The starting design was a 90-residue helical minibinder directed at the chemotaxis protein CheE from Alphaproteobacteria.

Target sequence: MSEARVYTVRNRISEALLSRDGPTADRLVSDADAQVAGLATRIGAFVTERVAILTAFAEQPEEALFGGCRTIAEPAMNIAEVAEAAGLDAVGAVARGICVMIDGLISQGIWHTDALRLHLRALTLVHDQAGQPAALTIVEELRTLRRSLGFTE

Starting binder sequence: MSASDLTLEELLKIIEKIHKKLKENEDLVPEGFMKRFEEAFEKVKEKGEDADPEDIRQLRIMAVANEENGMTIEDFGFLHKLRKKLKKKS

Co-folded model of the target and the binder:
Amino acid sequence: MSEARVYTVRNRISEALLSRDGPTADRLVSDADAQVAGLATRIGAFVTERVAILTAFAEQPEEALFGGCRTIAEPAMNIAEVAEAAGLDAVGAVARGICVMIDGLISQGIWHTDALRLHLRALTLVHDQAGQPAALTIVEELRTLRRSLGFTE
Amino acid sequence: MSASDLTLEELLKIIEKIHKKLKENEDLVPEGFMKRFEEAFEKVKEKGEDADPEDIRQLRIMAVANEENGMTIEDFGFLHKLRKKLKKKS
Repeated sequence: MSEARVYTVRNRISEALLSRDGPTADRLVSDADAQVAGLATRIGAFVTERVAILTAFAEQPEEALFGGCRTIAEPAMNIAEVAEAAGLDAVGAVARGICVMIDGLISQGIWHTDALRLHLRALTLVHDQAGQPAALTIVEELRTLRRSLGFTE
Repeated sequence: MSASDLTLEELLKIIEKIHKKLKENEDLVPEGFMKRFEEAFEKVKEKGEDADPEDIRQLRIMAVANEENGMTIEDFGFLHKLRKKLKKKS
């Protein structure tokens, strides 16, 4: 999804075309607002569906987490990609962190179930607390954890 | 479920099968993973129950995952794609 890039280009051109002097301009702005609201709703539903998948993994045995790495990483990366485009920074950062964890744990041959489980639980919590300052603290604590394991980027 | 009940002998048989598959597809397997896996496998073969409990635990996780919801060679290919996406995030 490249929604943000499309909207940015449209916004510069649209502002030049959408003067505030008439009912036609007001209607065009209103229609654009409605389309943005509809897109935000669809993005929200997309994210919620994937968070539910990941929440179901959070309490699984460590063997299921290891064996399910692709099933975990795929929806997490989908969330991260959509969140980047939509400005959902905290949820996206945790979702990206899950992917960083899986890539690092598997590539180094060291499996830290507790660390991965903490990220999965944090995703649910941050999703429920969207926009609250506590979500940013959780993001930073998880980033610190990943650094302590030697995972950056 | 039955995974925690594996004897060391049963564990090593399963790990031998996994090792063969990994070697047959070594170009898809991350180098760090293969190194750590082979080190743990050799240590547990040599020392048996005297091996580092963490090495035994790591092998047990892989054996159980392989038997029930196993990580496959296709999953290693996916992880390569995942890494590329993570680097492009910038």

The binder met a mostly helical face of CheE, chiefly through its third and fourth helices. Its Phe33, Ile61, Met71, Phe76 and Leu79 gathered around a hydrophobic patch formed by target Phe66, Ile106 and Trp111. Farther along helix 4, binder Leu82 and Leu86 lay against target Met77 and Cys99. Salt bridges joined binder Arg57, Asp75, Arg83, Lys85 and Lys89 to target Glu62, Arg70, Asp103, Glu81 and Glu84, respectively.

All structures here, and every gain, loss or tie, were computed rather than measured. Each mutant was made from, and compared with, the best design so far, called the incumbent.

## Mutant 1: L86A

L86A caused a large decrease in predicted affinity. Binder Leu86, in helix 4, had rested against target Met77, Arg96, Cys99 and Val100, with its backbone hydrogen-bonded to Arg96. The mutant could not be placed reliably on the target, so its contacts were unknown. Shrinking leucine to a methyl group plausibly removed packing that this design depended on. The starting design remained the incumbent.

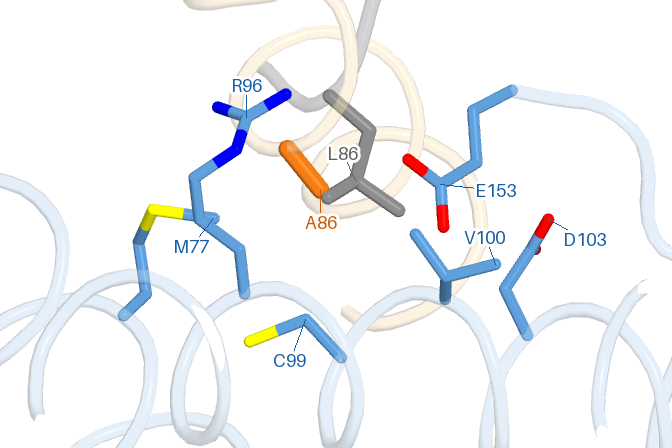
L86A near target Met77, Arg96, Cys99 and Val100, with the old side chain in gray, the new one in orange and target residues in blue. Here and below, any dashes link polar atoms that lie close in one sampled model; only those that persist from model to model count as bonds in the text.

## Mutant 2: I15A and R83K

Together, I15A and R83K were predicted to improve binding. Binder position 15, in helix 1, had no consistent target contact as either residue. In helix 4, Lys83 preserved the positive charge of arginine, along with its salt bridge to target Asp103 and its hydrogen bond to Ser107. Binder Lys89 lost its salt bridge to target Glu84. These contacts did not explain the gain, and neither mutation was tested alone. Both were carried forward.

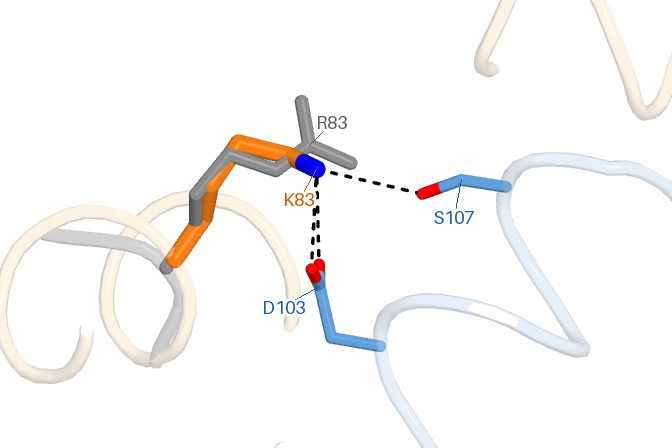
R83K beside target Asp103 and Ser107.

## Mutant 3: L86A

On the new incumbent, L86A ranked far worse. Binder Leu86 had packed against target Arg96, Cys99 and Val100, whereas alanine only grazed them, and binder Lys83 lost its hydrogen bond to target Ser107. A salt bridge gained between binder Asp75 and target Arg70 apparently did not offset the missing nonpolar surface. Leucine was retained.

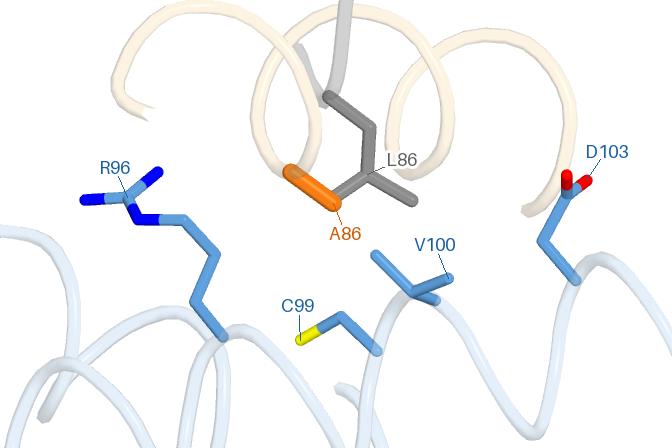
L86A facing target Arg96, Cys99 and Val100.

## Mutant 4: L28K and L86A

Predicted affinity was much lower with L28K and L86A combined. Binder residue 28, in helix 1, made no lasting contact with CheE before or after. Ala86 still touched target Arg96 but gave up the backbone hydrogen bond and the packing on Cys99 and Val100. Because L86A alone had already ranked far below this incumbent, the result said little about L28K beyond its failure to rescue the alanine. Neither mutation was kept.

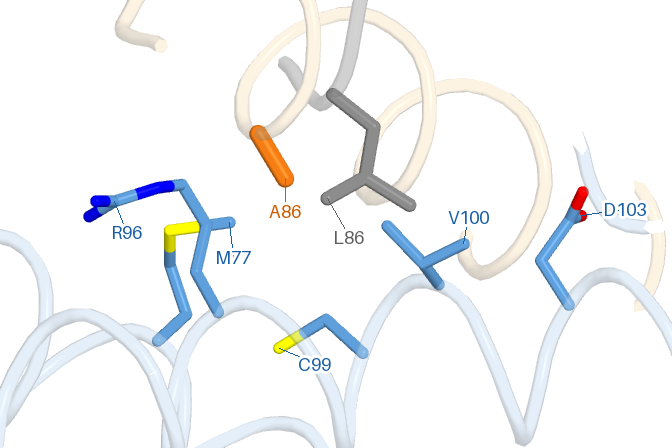
L86A with target Arg96, Cys99 and Val100 nearby.

## Mutant 5: N66F

N66F produced a large increase in predicted affinity. Binder Asn66, in helix 3, had only brushed target Phe66, which happens to share its number. The new phenylalanine had no persistent target contact, and binder Lys83 lost its hydrogen bond to target Ser107, so direct contacts offered no explanation. The aromatic ring may have improved packing within the binder and steadied its binding helices, although this was only an inference. The mutant became the incumbent.

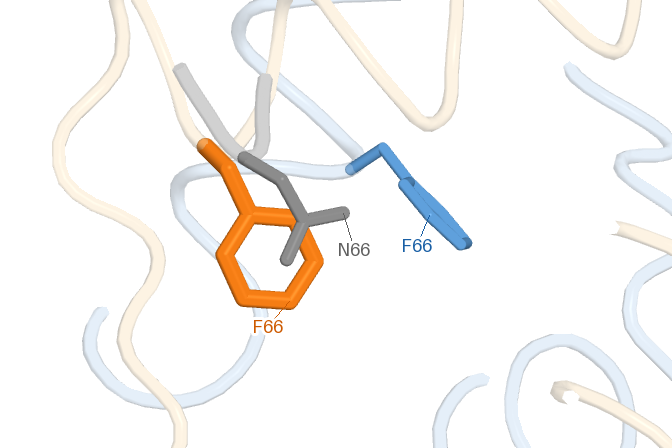
The binder mutation N66F and target Phe66.

## Mutant 6: L86A

With N66F in place, L86A ranked better. Ala86 lost leucine's packing against target Cys99 and Val100 but kept both the contact and the backbone hydrogen bond with Arg96. Elsewhere, binder Gly32 gained a backbone hydrogen bond to target Ser107, and binder Phe33 gained contact with target Trp111. Binder Phe33, Met62 and Ala65 all lost contact with target Phe66.

The mutation that had been so costly earlier was thus favorable here, and N66F was the only sequence difference from mutant 3. Perhaps that background let the binder settle into a slightly different position, where the bulk of leucine was no longer useful. L86A was carried forward.

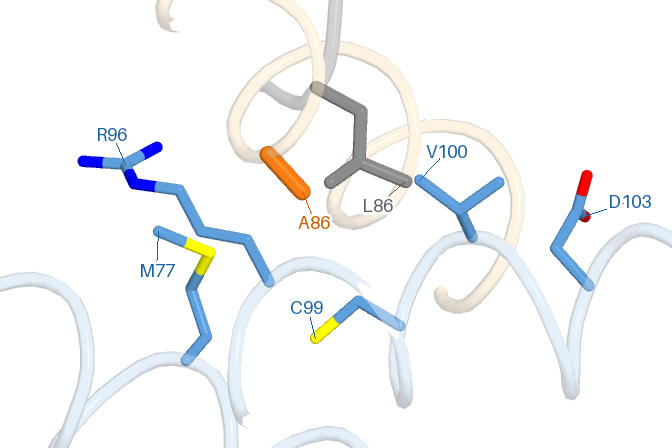
L86A shown with target Met77, Arg96, Cys99 and Val100.

## Mutant 7: K85Y

K85Y was predicted to impair binding severely. In helix 4, binder Lys85 had lain along target Met77 and formed a salt bridge with Glu81. Tyrosine kept the Met77 contact and reached Ala80, but could offer Glu81 only a neutral hydrogen bond. Binder Phe33 also lost its contacts with target Ile106 and Ser107. The acidic partner probably suited a flexible, charged side chain better than a rigid ring, and lysine stayed.

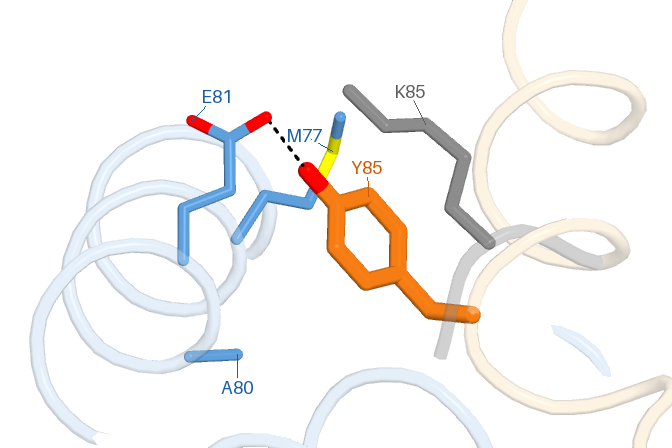
K85Y next to target Met77, Ala80 and Glu81.

## Mutant 8: A3G

A3G left predicted affinity essentially unchanged. Binder Ala3, in the N-terminal loop, had touched target Glu63, and glycine scarcely did. This peripheral methyl group evidently contributed little. The incumbent stood.

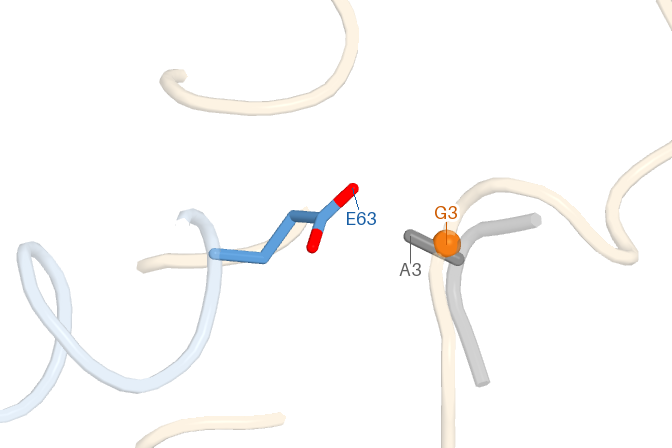
A3G near target Glu63.

## Mutant 9: N69D

Predicted affinity decreased with N69D. Binder Asn69, in the loop between helices 3 and 4, had nestled against target Glu63, Ala64 and Gly67. Aspartate kept only Gly67, and neighboring binder Val64 also lost contact with Glu63. Aspartate is nearly the same shape as asparagine, so its negative charge close to a target glutamate was a likely cause. The mutation was dropped.

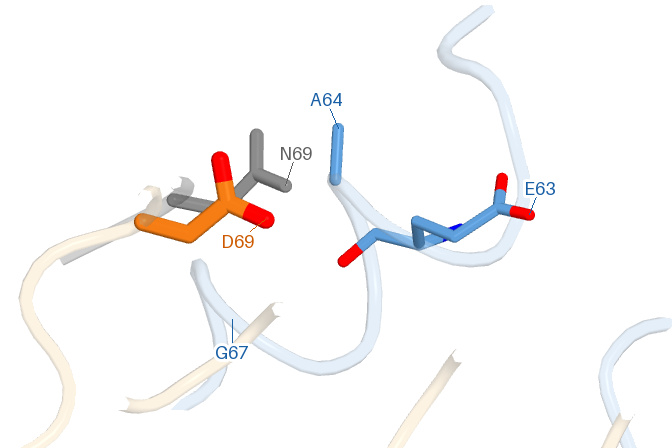
N69D opposite target Glu63, Ala64 and Gly67.

## Mutant 10: L79F

The L79F mutant ranked much worse. Binder Leu79, in helix 4, had fitted against target Cys69 and Asp103. Phenylalanine retained these and also reached Arg70, Ala73, Ile102 and Ile106. However, binder Gly32 lost its hydrogen bond to target Ser107, and binder Met71 lost contact with target Cys69. The larger ring may have crowded the site and displaced its neighbors, showing that wider contact need not mean a better fit. Leu79 was retained.

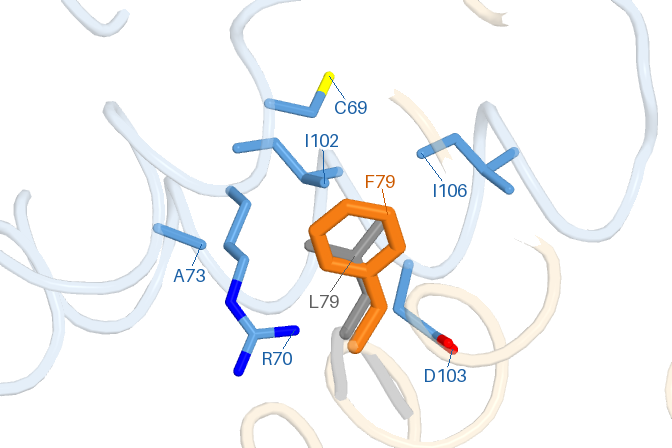
L79F among target Cys69, Arg70, Ala73, Ile102, Asp103 and Ile106.

## Mutant 11: N69E and H80M

Combining N69E with H80M sharply lowered predicted affinity. Binder Glu69 touched target Ala64 but no longer Glu63 or Gly67. In helix 4, binder His80 had made a backbone hydrogen bond to target Asp103, whereas methionine had no regular partner. Binder Phe33 and Met62 also exchanged target Trp111 for Phe66. Another acid at position 69 may have been unfavorable, as with N69D, but the two mutations could not be separated. Both were discarded.

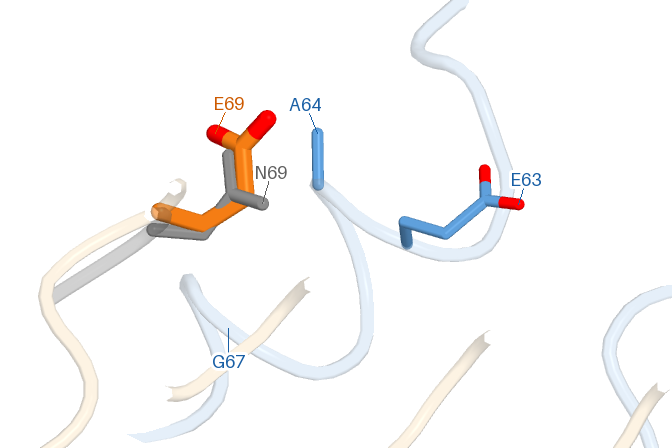
N69E alongside target Glu63, Ala64 and Gly67.

## Mutant 12: F76L

With F76L, predicted affinity fell steeply. Both phenylalanine and leucine at this helix 4 position packed against target Ile106, so the local contact did not account for the loss. Binder Phe33 and Met62, however, shifted from target Trp111 to Phe66, and binder Gly32 lost its hydrogen bond to target Ser107. The full aromatic ring may have supported the surrounding hydrophobic cluster. The incumbent kept Phe76.

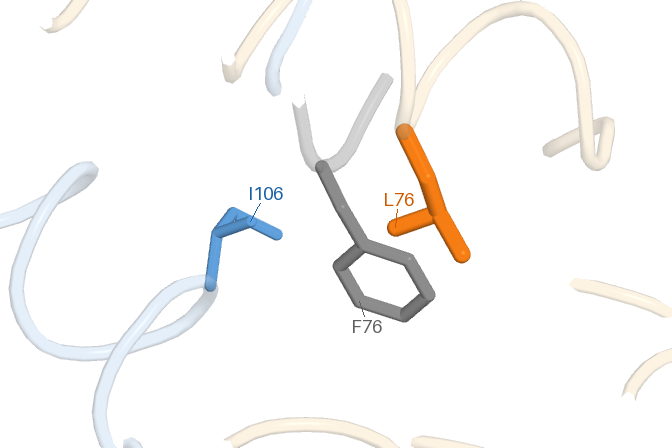
F76L against target Ile106.

## Mutant 13: N69K and K83W

The pair N69K and K83W was predicted to impair binding greatly. Binder Lys69 kept contact with target Glu63 and Ala64, lost Gly67, and formed no salt bridge despite its charge. Binder Trp83 still packed against target Val100 and Asp103, but a hydrogen bond replaced the salt bridge to Asp103. Losing that charge pair was a plausible cost, though either mutation could have been responsible. Neither was adopted.

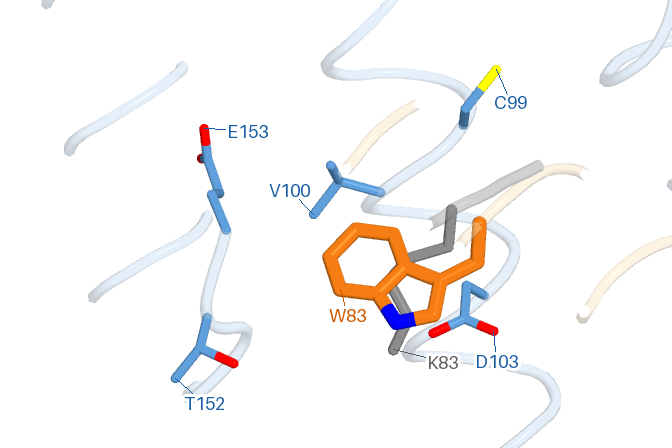
K83W near target Cys99, Val100, Asp103, Thr152 and Glu153.

## Mutant 14: L82I

L82I ranked about level with the incumbent. In helix 4, binder Ile82 preserved leucine's packing on target Ala73 and Met77 and added Cys99. This nonpolar site seemed to accept either isomer, with no clear benefit from the extra contact. Leucine remained.

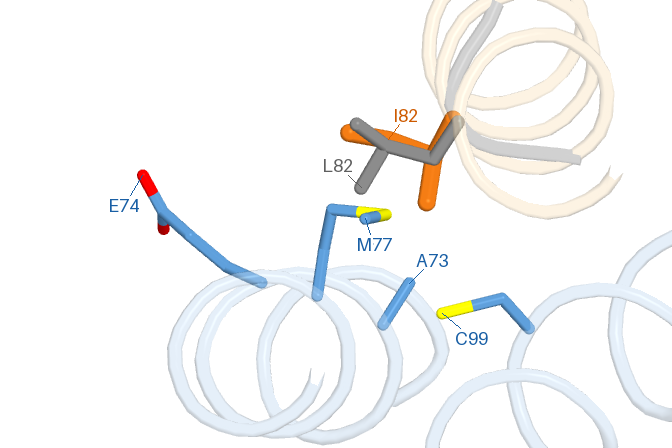
L82I beside target Ala73, Glu74, Met77 and Cys99.

## Mutant 15: M71R

M71R led to a large drop in predicted affinity. Binder Met71, in the loop before helix 4, had packed against target Cys69 and Ile106. Arginine only skimmed Phe66, Gly67 and Ile106, and binder Phe33 lost its own contact with Ile106. A charged guanidinium group was probably a poor replacement for methionine on this hydrophobic surface. The mutation was not kept.

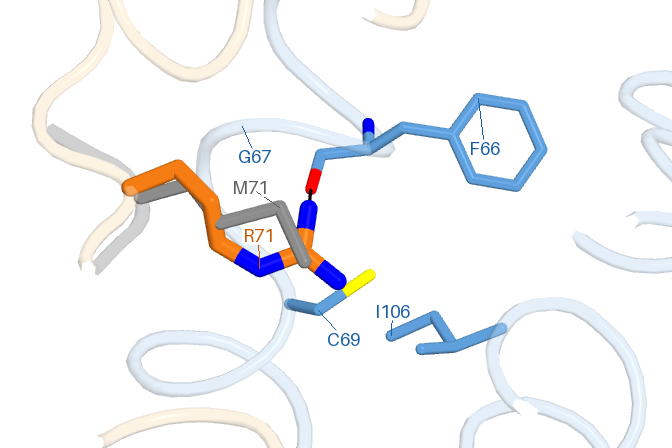
M71R near target Phe66, Gly67, Cys69 and Ile106.

## The final design

The best design overall was mutant 6, carrying I15A, N66F, R83K and L86A. It ranked far better than the starting design, and its interface was predicted with confidence.

Final binder sequence: MSASDLTLEELLKIAEKIHKKLKENEDLVPEGFMKRFEEAFEKVKEKGEDADPEDIRQLRIMAVAFEENGMTIEDFGFLHKLKKKAKKKS

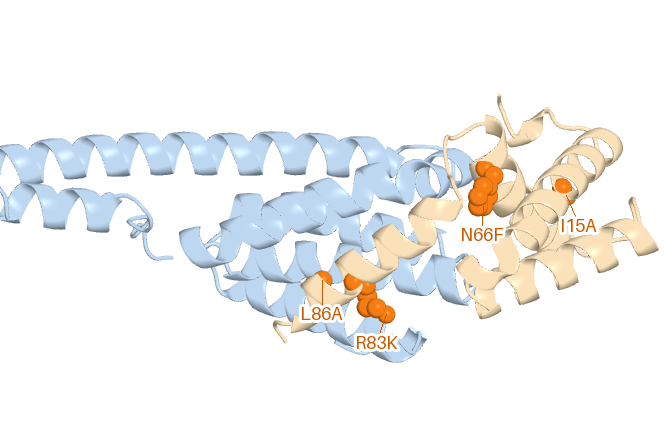
The final complex, with the target in pale blue, the binder in pale orange and side chains that differ from the start as orange spheres.

## What the predictions favored

The predictions favored well-fitted nonpolar side chains on the hydrophobic face of CheE. Binder Phe33, Ile61 and Met62 covered target Trp111, while binder Met71, Phe76 and Leu79 covered target Cys69 and Ile106. Arginine at 71, the smaller leucine at 76 and the larger phenylalanine at 79 were all strongly disfavored. Position 82 accepted leucine or isoleucine.

Around this core, the preferred design paired binder Arg57, Arg60, Lys83 and Lys85 with target Glu62, Glu63, Asp103 and Glu81, and binder Asp75 with target Arg70. The predictions argued against tyrosine at 85 and against an acid at 69, where neutral asparagine did best. Tryptophan at 83 was disfavored only as part of a double mutant.

The largest predicted gain from one step came from phenylalanine at binder position 66, despite its lack of a stable target contact. The side chain favored at 86 depended on it: leucine when position 66 was asparagine, and alanine once it was phenylalanine.